Single changes in a minibinder against a mycobacterial PH domain protein

The target is a PH domain-containing protein from Mycobacterium.

Target sequence (possibly one domain of the protein): MRCAQWEHGGRVVRHDRAATTDGGSSVVEEDVVVRLDTAQPDQPVGVHFGRHAAIYLLERDDPQFAAWLAVLQRSLDEGTPVRFAYAVAGPRLTLVEPAD

Starting binder sequence: SLYIINAYAEPKELDGKTLYPVSYIGDDGQYYWVLVVRDNKTGELTAKAYDRYDDEVDADFEVYQDGNYLEIYVYEN

Structure prediction before any mutation:
Amino acid sequence: MRCAQWEHGGRVVRHDRAATTDGGSSVVEEDVVVRLDTAQPDQPVGVHFGRHAAIYLLERDDPQFAAWLAVLQRSLDEGTPVRFAYAVAGPRLTLVEPAD
Amino acid sequence: SLYIINAYAEPKELDGKTLYPVSYIGDDGQYYWVLVVRDNKTGELTAKAYDRYDDEVDADFEVYQDGNYLEIYVYEN
């Protein structure tokens, strides 16, 4: 169903002070990796999942970087699902593990 | 600066709210996040943007929603 929220005046959010959502909450998702952006070594790895529009980041200085990148690379290569987590305040990856 | 995001965002239910995370690429070439949150009781939408360091970006937003499809205007201050 296509909701005609466009006709509702087109503006719904103005409050940068309405950050009452606690950034410490974690969200857990499951998906398959479809792209890894690794070419810029001074940037985090950009992780694209097939069903998620956000681009998640794996920081290169994370103690788990090598282990988590290997899981993500396997998902890209084999089409296998990954369980991943991120904090609500920003989609930096805080957990990566095989979903199977 | 103005950034426009058009995305089908997979919703996530959390504590009476529905979350719609999406991303844009800033003029600096870095990924930024926009988290749109719907209060399921009131239907109110709020949005915040974050940089790679989890610091809030000073911006205003217009959010248009059709199901899980979002069109978001990010007015960076």
């Amino acid at each position: 169903m296509r909701c005609a929220q466009w006709e509702h005046g087109g503006r719904v959010v103005r409050h940068d002070r309405a950050a009452t959502t606690d950034g410490g909450s974690s969200v857990v998702e499951e998906d398959v990796v479809v792209r890894l952006d690794t070419a810029q070594p001074d940037q985090p790895v950009g992780v694209h999942f097939g069903r998620h529009a956000a681009i998640y980041l794996l920081e290169r200085d994370d103690p788990q970087f090598a282990a988590w990148l290997a899981v993500l690379q396997r998902s890209l290569d084999e089409g296998t699902p990954v369980r991943f987590a991120y904090a609500v305040a920003g989609p930096r990856l805080t957990l990566v593990e095989p979903a199977d | 600066s103005l950034y426009i995001i058009n995305a089908y965002a997979e919703p996530k239910e959390l504590d009476g709210k529905t979350l719609y995370p999406v991303s844009y690429i800033g003029d600096d070439g870095q990924y930024y996040w926009v988290l749109v949150v719907r209060d399921n009781k009131t239907g109110e939408l709020t949005a915040k943007a974050y940089d790679r360091y989890d610091d809030e970006v000073d911006a205003d937003f217009e959010v248009y929603q059709d199901g899980n499809y979002l069109e978001i205007y990010v007015y960076e201050n």

Nothing here has been measured; every structure and every effect on binding is a computed prediction.

1. Binder Y75, on strand 7, has no lasting contact with the target. Relative to the starting design, the first baseline, would Y75D be expected to raise or lower binding? Prediction: Neither; it likely leaves binding about the same. The binder shifts on the target, but the aspartate finds no steady partner either, which may be why the change matters little. It is not kept.

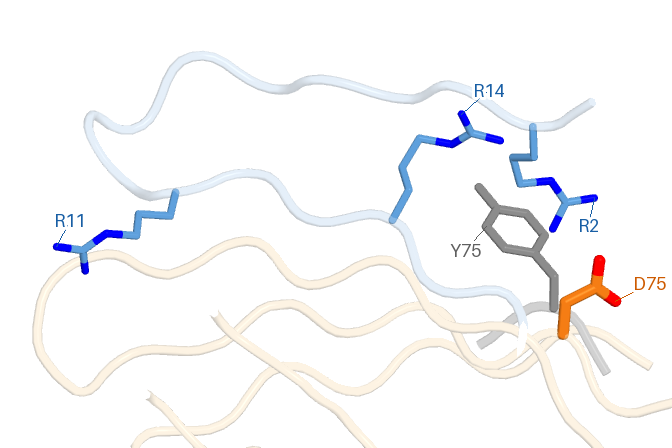
Y75D with target R2, R11 and R14, showing the old side chain in gray, the new one in orange and target residues in blue. Here and below, any dashes link polar atoms that lie close in one sampled model; the text goes by what most predictions agree on, which may be fewer bonds.

2. Binder K48, on strand 5, grazes target D16. Does K48Y affect predicted binding? Prediction: It seems to: binding improves. The tyrosine also only grazes D16. Elsewhere, binder L19 settles against target V88, while binder K12 loses a hydrogen bond to the target's V28 backbone and binder D54 loses its salt bridge with target R92. These mixed contacts do not clearly explain the gain. K48Y joins the baseline.

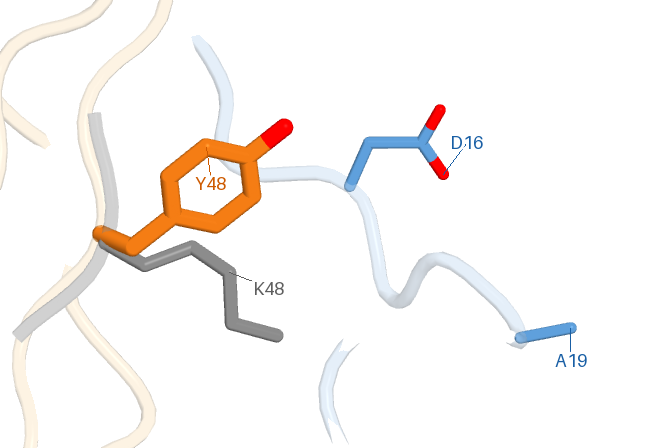
K48Y with target D16 and A19.

3. Binder D51 sits in a loop and brushes target P91. Gain, loss or no change from D51E? Prediction: Loss. The glutamate has no steady target contact. Binder Y53 now leans on target E59 and R92, but binder D54 comes away from target G90 and R92. Since the charge is the same, the loop may depend on aspartate's particular shape. The baseline keeps D51.

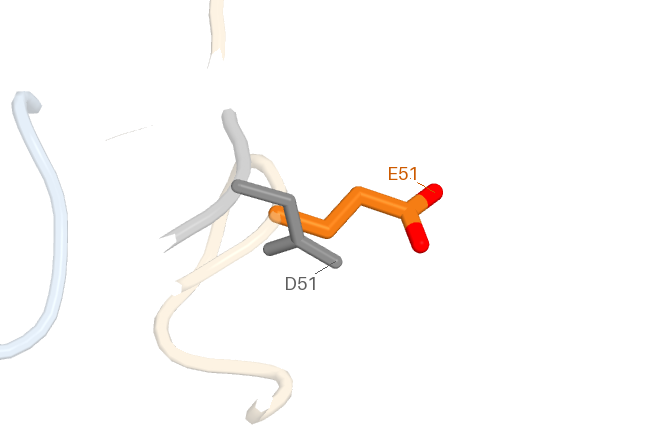
D51E, with no target residue near enough to draw.

4. Binder L19, on strand 3, rests against target V88. Is the L19H variant expected to bind less well than the baseline? Prediction: Yes, less well. Histidine hardly reaches V88, and its polar ring is probably a poorer match for valine. Binder W33 loses its hydrogen bond to the V88 backbone and binder D54 leaves target G90 and R92, although binder Y48 gains contact with target A19. The leucine stays.

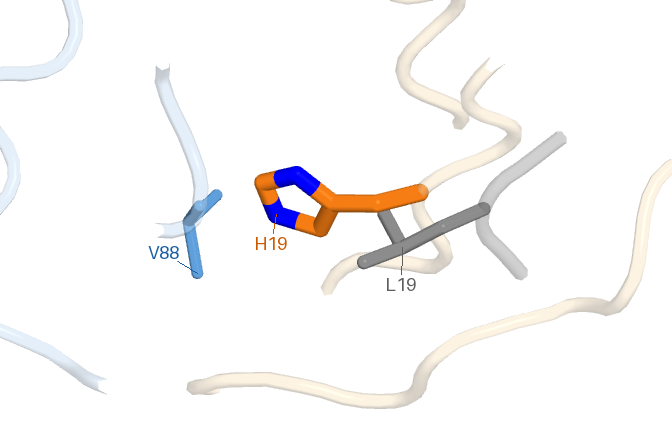
L19H with target V88.

5. Binder A59, on strand 6, is in faint contact with target H15. Does A59H leave predicted binding intact? Prediction: Yes, essentially untouched. The new histidine meets H15 just as faintly, so its extra bulk apparently adds nothing to the interface. The baseline is unchanged.

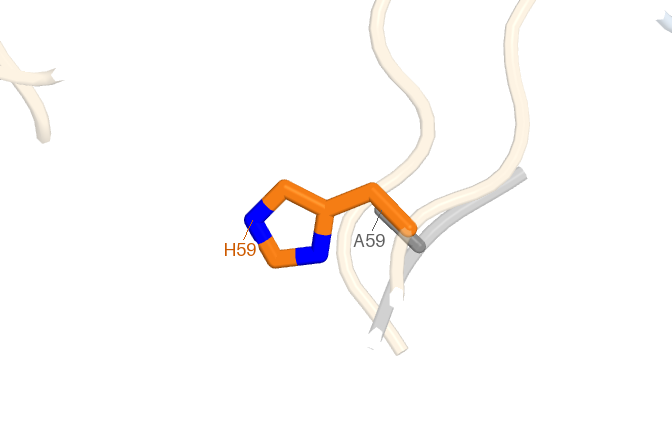
A59H, with no target residue close enough to show.

6. Binder L14, on strand 2, lightly touches target S25 and V88. Would L14E be expected to raise or lower binding relative to the baseline? Prediction: Lower it, most likely. The glutamate holds no steady contact, and the binder sits on the target in a different way. Replacing a hydrophobic side chain with a charged one may unsettle the nonpolar patch facing V88. The change is dropped.

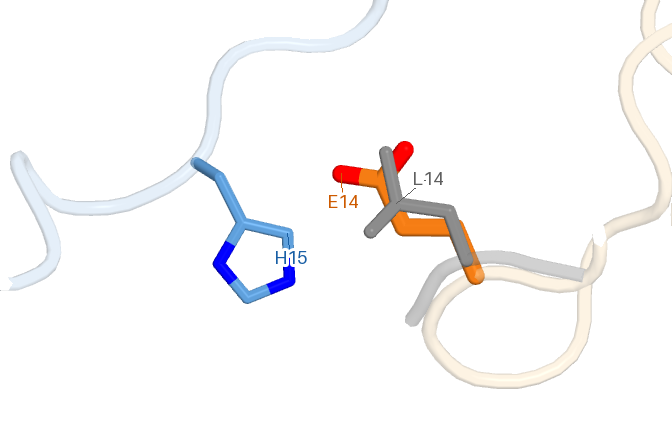
L14E with target H15, the old binder overlaid on the new pose.

7. Binder D51, in its loop, has only a glancing contact with target P91. Does D51I affect predicted binding? Prediction: It seems to: binding weakens. Isoleucine finds no steady partner. Binder Y31 gains contact with target D37 and G46, but binder D54 again parts from target G90 and R92. A longer acid and a branched hydrophobe share this loss, suggesting that D51 helps position the loop. The aspartate stays.

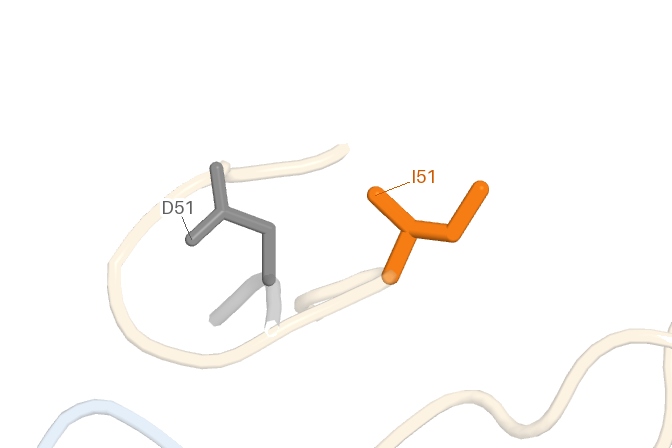
D51I, with no target residue within drawing range.

8. Binder D54, in the same loop, lies against target G90 and R92. Gain, loss or no change from D54N? Prediction: A large gain. Asparagine keeps both contacts and adds a hydrogen bond to the R92 backbone. It is about the size of aspartate, but its amide can donate hydrogen bonds as well as accept them, a plausible source of the gain. The baseline already lacks the salt bridge with R92, so giving up the charge probably costs little. D54N is carried forward.

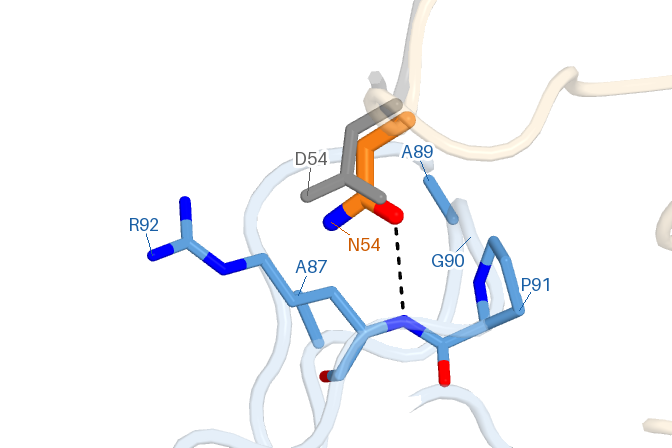
D54N with target A87, A89, G90, P91 and R92.

9. Binder L35, on strand 4, nestles against target V88. Is the L35F variant expected to bind less well than the baseline? Prediction: Yes, far less well. Phenylalanine still meets V88, but binder L19 loses its contact with that valine and binder W33 loses its hydrogen bond to it. The salt bridge from binder K12 to target E29 also breaks. The larger ring probably crowds a spot that leucine fills neatly. L35 is retained.

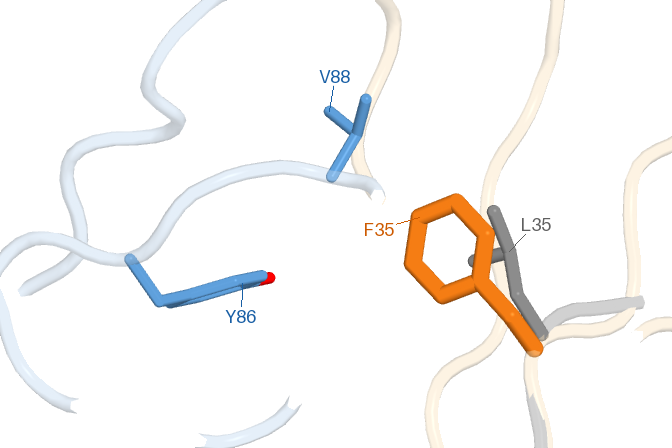
L35F with target Y86 and V88.

10. Binder loop residue N54 contacts target G90 and R92 and hydrogen-bonds to the R92 backbone. Does N54M leave predicted binding intact? Prediction: No, it impairs binding severely. Methionine merely skims target A87, A89, G90 and P91, and the hydrogen bond is gone. Binder Y50 also leaves G90, and new contacts from binder W33 and R52 do not compensate. With asparagine ahead of both aspartate and methionine, the site seems to favor a compact, neutral, polar group. N54 stays.

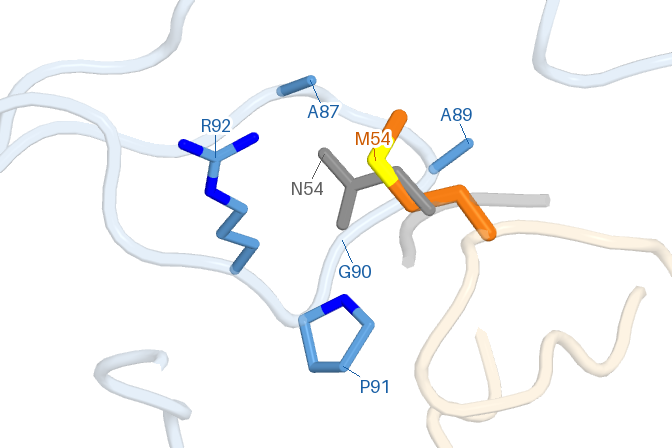
N54M with target A87, A89, G90, P91 and R92.

11. Binder V22, on strand 3, just reaches target A53 and A54. Relative to the baseline, would V22A be expected to raise or lower binding? Prediction: Lower it, most likely. Alanine brushes only A54. Binder Y48 trades target H15 for T20, and binder Y31 picks up target G46. The valine's bulk may support the surrounding structure, though the contacts give no clear cause. The variant is set aside.

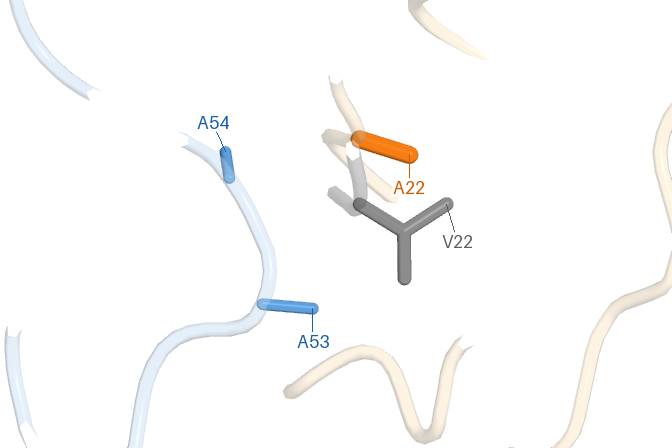
V22A with target A53 and A54.

12. Binder E10, in a loop, leans on target H52. Does E10R affect predicted binding? Prediction: It doesn't appear to. Arginine lies against both target R51 and H52, placing its positive charge near that of R51. The added contact and the repulsion may roughly cancel. The baseline keeps E10.

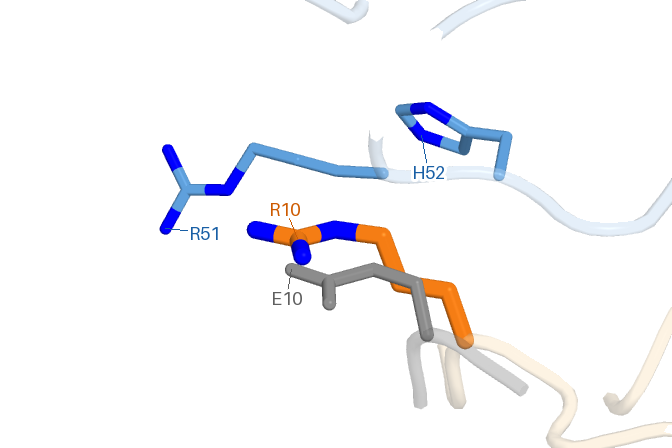
E10R with target R51 and H52.

13. Binder A59, on strand 6, still only grazes target H15. Gain, loss or no change from A59L? Prediction: No change. Leucine engages H15 no more closely, and new contacts from binder S23 to target A54 and binder Y31 to target G46 bring no evident benefit. As histidine is tolerated too, this position probably has room to spare. The change is not adopted.

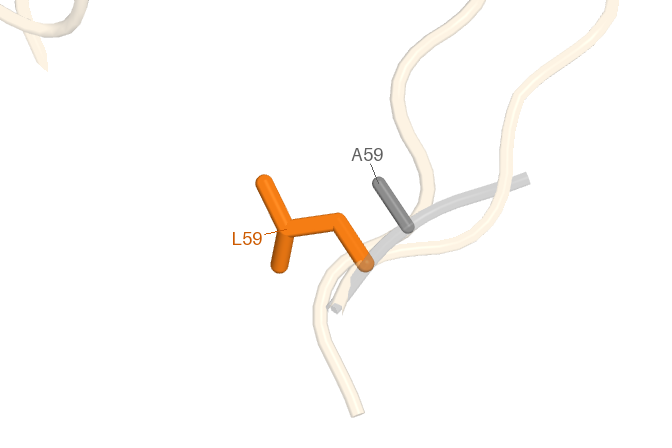
A59L, with no target residue near enough to appear.

14. Binder K17, on strand 3, has no consistent partner on the target. Is the K17M variant expected to bind less well than the baseline? Prediction: No, about as well. Methionine has no partner either, so the charge here seems to contribute little. The baseline stands.

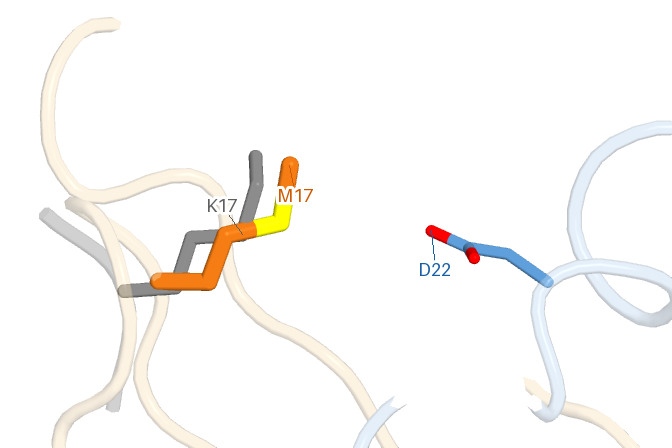
K17M with target D22.

15. Binder R52, in a loop, rests on target P44 and forms a salt bridge with target E59. Does R52M leave predicted binding intact? Prediction: No, it greatly impairs binding. Methionine contacts target Q43 and P44 but cannot pair with E59, which likely accounts for much of the loss. Binder K12 also trades its salt bridge with target E29 for a hydrogen bond to the target's V28 backbone, binder W33 loses its bond to target V88, and binder N54 leaves target G90. R52 is retained.

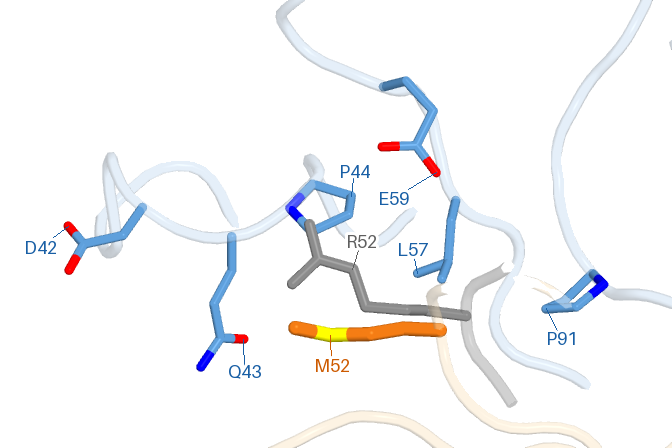
R52M with target D42, Q43, P44, L57, E59 and P91.

16. Binder W33, on strand 4, sits among target A54, Y56, Y86, G90 and P91 and hydrogen-bonds to the target's V88 backbone. Would W33F be expected to raise or lower binding relative to the baseline? Prediction: Raise it, most likely. Phenylalanine gives up the hydrogen bond but keeps the other contacts. The smaller ring may fit this largely nonpolar pocket more comfortably. The result also suggests that losing this bond does not by itself explain the earlier setbacks. W33F enters the baseline.

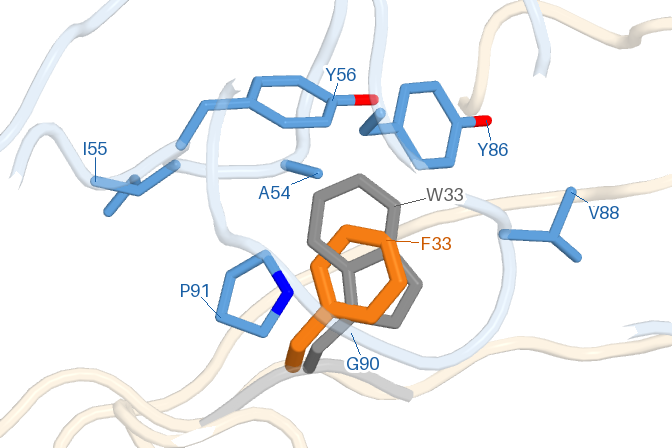
W33F with target A54, I55, Y56, Y86, V88, G90 and P91.

17. Binder G43, on strand 5, makes marginal contact with target R11. Does G43D affect predicted binding? Prediction: It doesn't appear to. The aspartate hydrogen-bonds to R11 through its own backbone but forms no salt bridge, and binder Y69 comes away from target W6. These effects may offset each other. The baseline keeps G43.

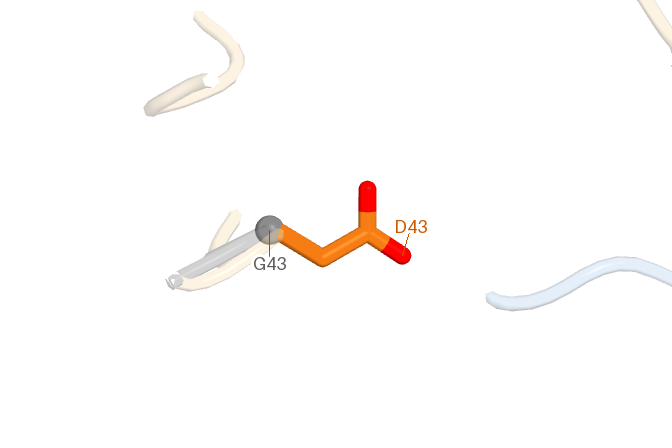
G43D, with no target residue close enough to draw.

18. Binder E71, on strand 7, lies against target W6. Gain, loss or no change from E71K? Prediction: No change. Lysine makes no lasting target contact, and binder Y64 also parts from W6, suggesting that these contacts with the tryptophan carry little weight. The change is not kept.

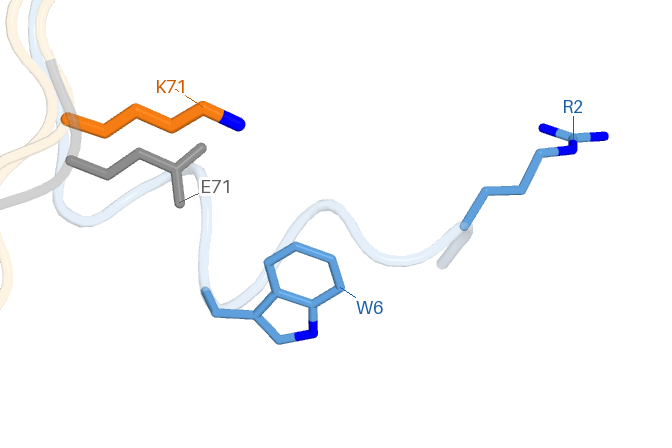
E71K with target R2 and W6.

19. Binder Y31, on strand 4, hydrogen-bonds to target D37 and H48 and presses against target D37, I55 and L57. Is the Y31E variant expected to bind less well than the baseline? Prediction: Yes, much less well. Glutamate holds on to I55 alone and puts a negative charge beside D37. Binder R52 gains contact with target Q43 but loses target P44 and E59, and binder L19 leaves target V88. Repulsion and the loss of tyrosine's ring and hydroxyl probably all contribute. Y31 stays.

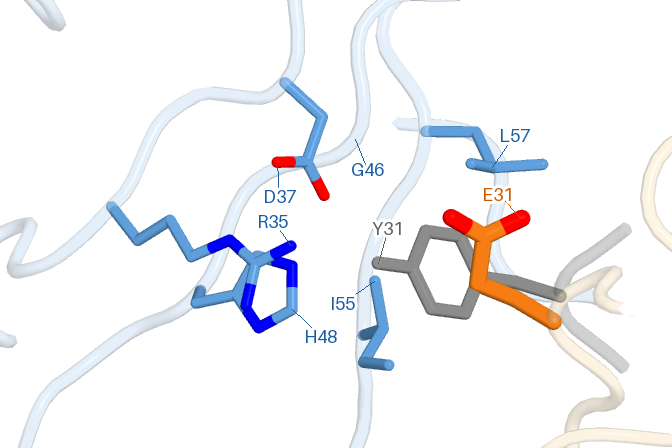
Y31E with target R35, D37, G46, H48, I55 and L57.

The best design overall carries K48Y, D54N and W33F. It is predicted to bind far better than the starting design, and its interface is modelled with confidence.

Final binder sequence: SLYIINAYAEPKELDGKTLYPVSYIGDDGQYYFVLVVRDNKTGELTAYAYDRYNDEVDADFEVYQDGNYLEIYVYEN

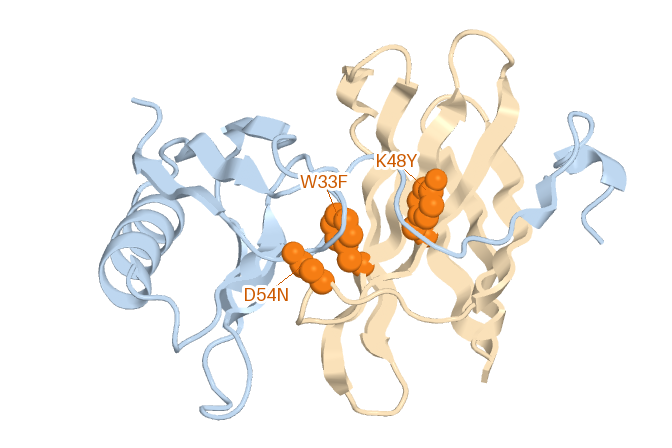
The whole final complex, with the target in pale blue, the binder in pale orange and the side chains changed by W33F, K48Y and D54N as orange spheres.

What does this target want from a binder? The predictions favor an aromatic pair on binder strand 4: tyrosine at 31, bonding to target D37 and H48 while covering I55 and L57, and phenylalanine in preference to tryptophan at 33, beside target Y56, Y86 and P91. Around target V88 they favor leucines at binder positions 14, 19 and 35. In the binder's loop they favor aspartate at 51, apparently for shape, arginine at 52 to pair with target E59, and asparagine at 54 to bond with the backbone of target R92. Binder Y48 and V22 are also preferred, for less obvious reasons.

The predictions argue against an acid facing target D37, polar groups or extra bulk around target V88, and methionine in place of the loop's salt bridge or hydrogen bond. The changes tried at binder positions 10, 17, 43, 59, 71 and 75 make little predicted difference. Light contact alone does not mark a position as free to change, however, since replacing binder L14, V22 or D51 weakens predicted binding.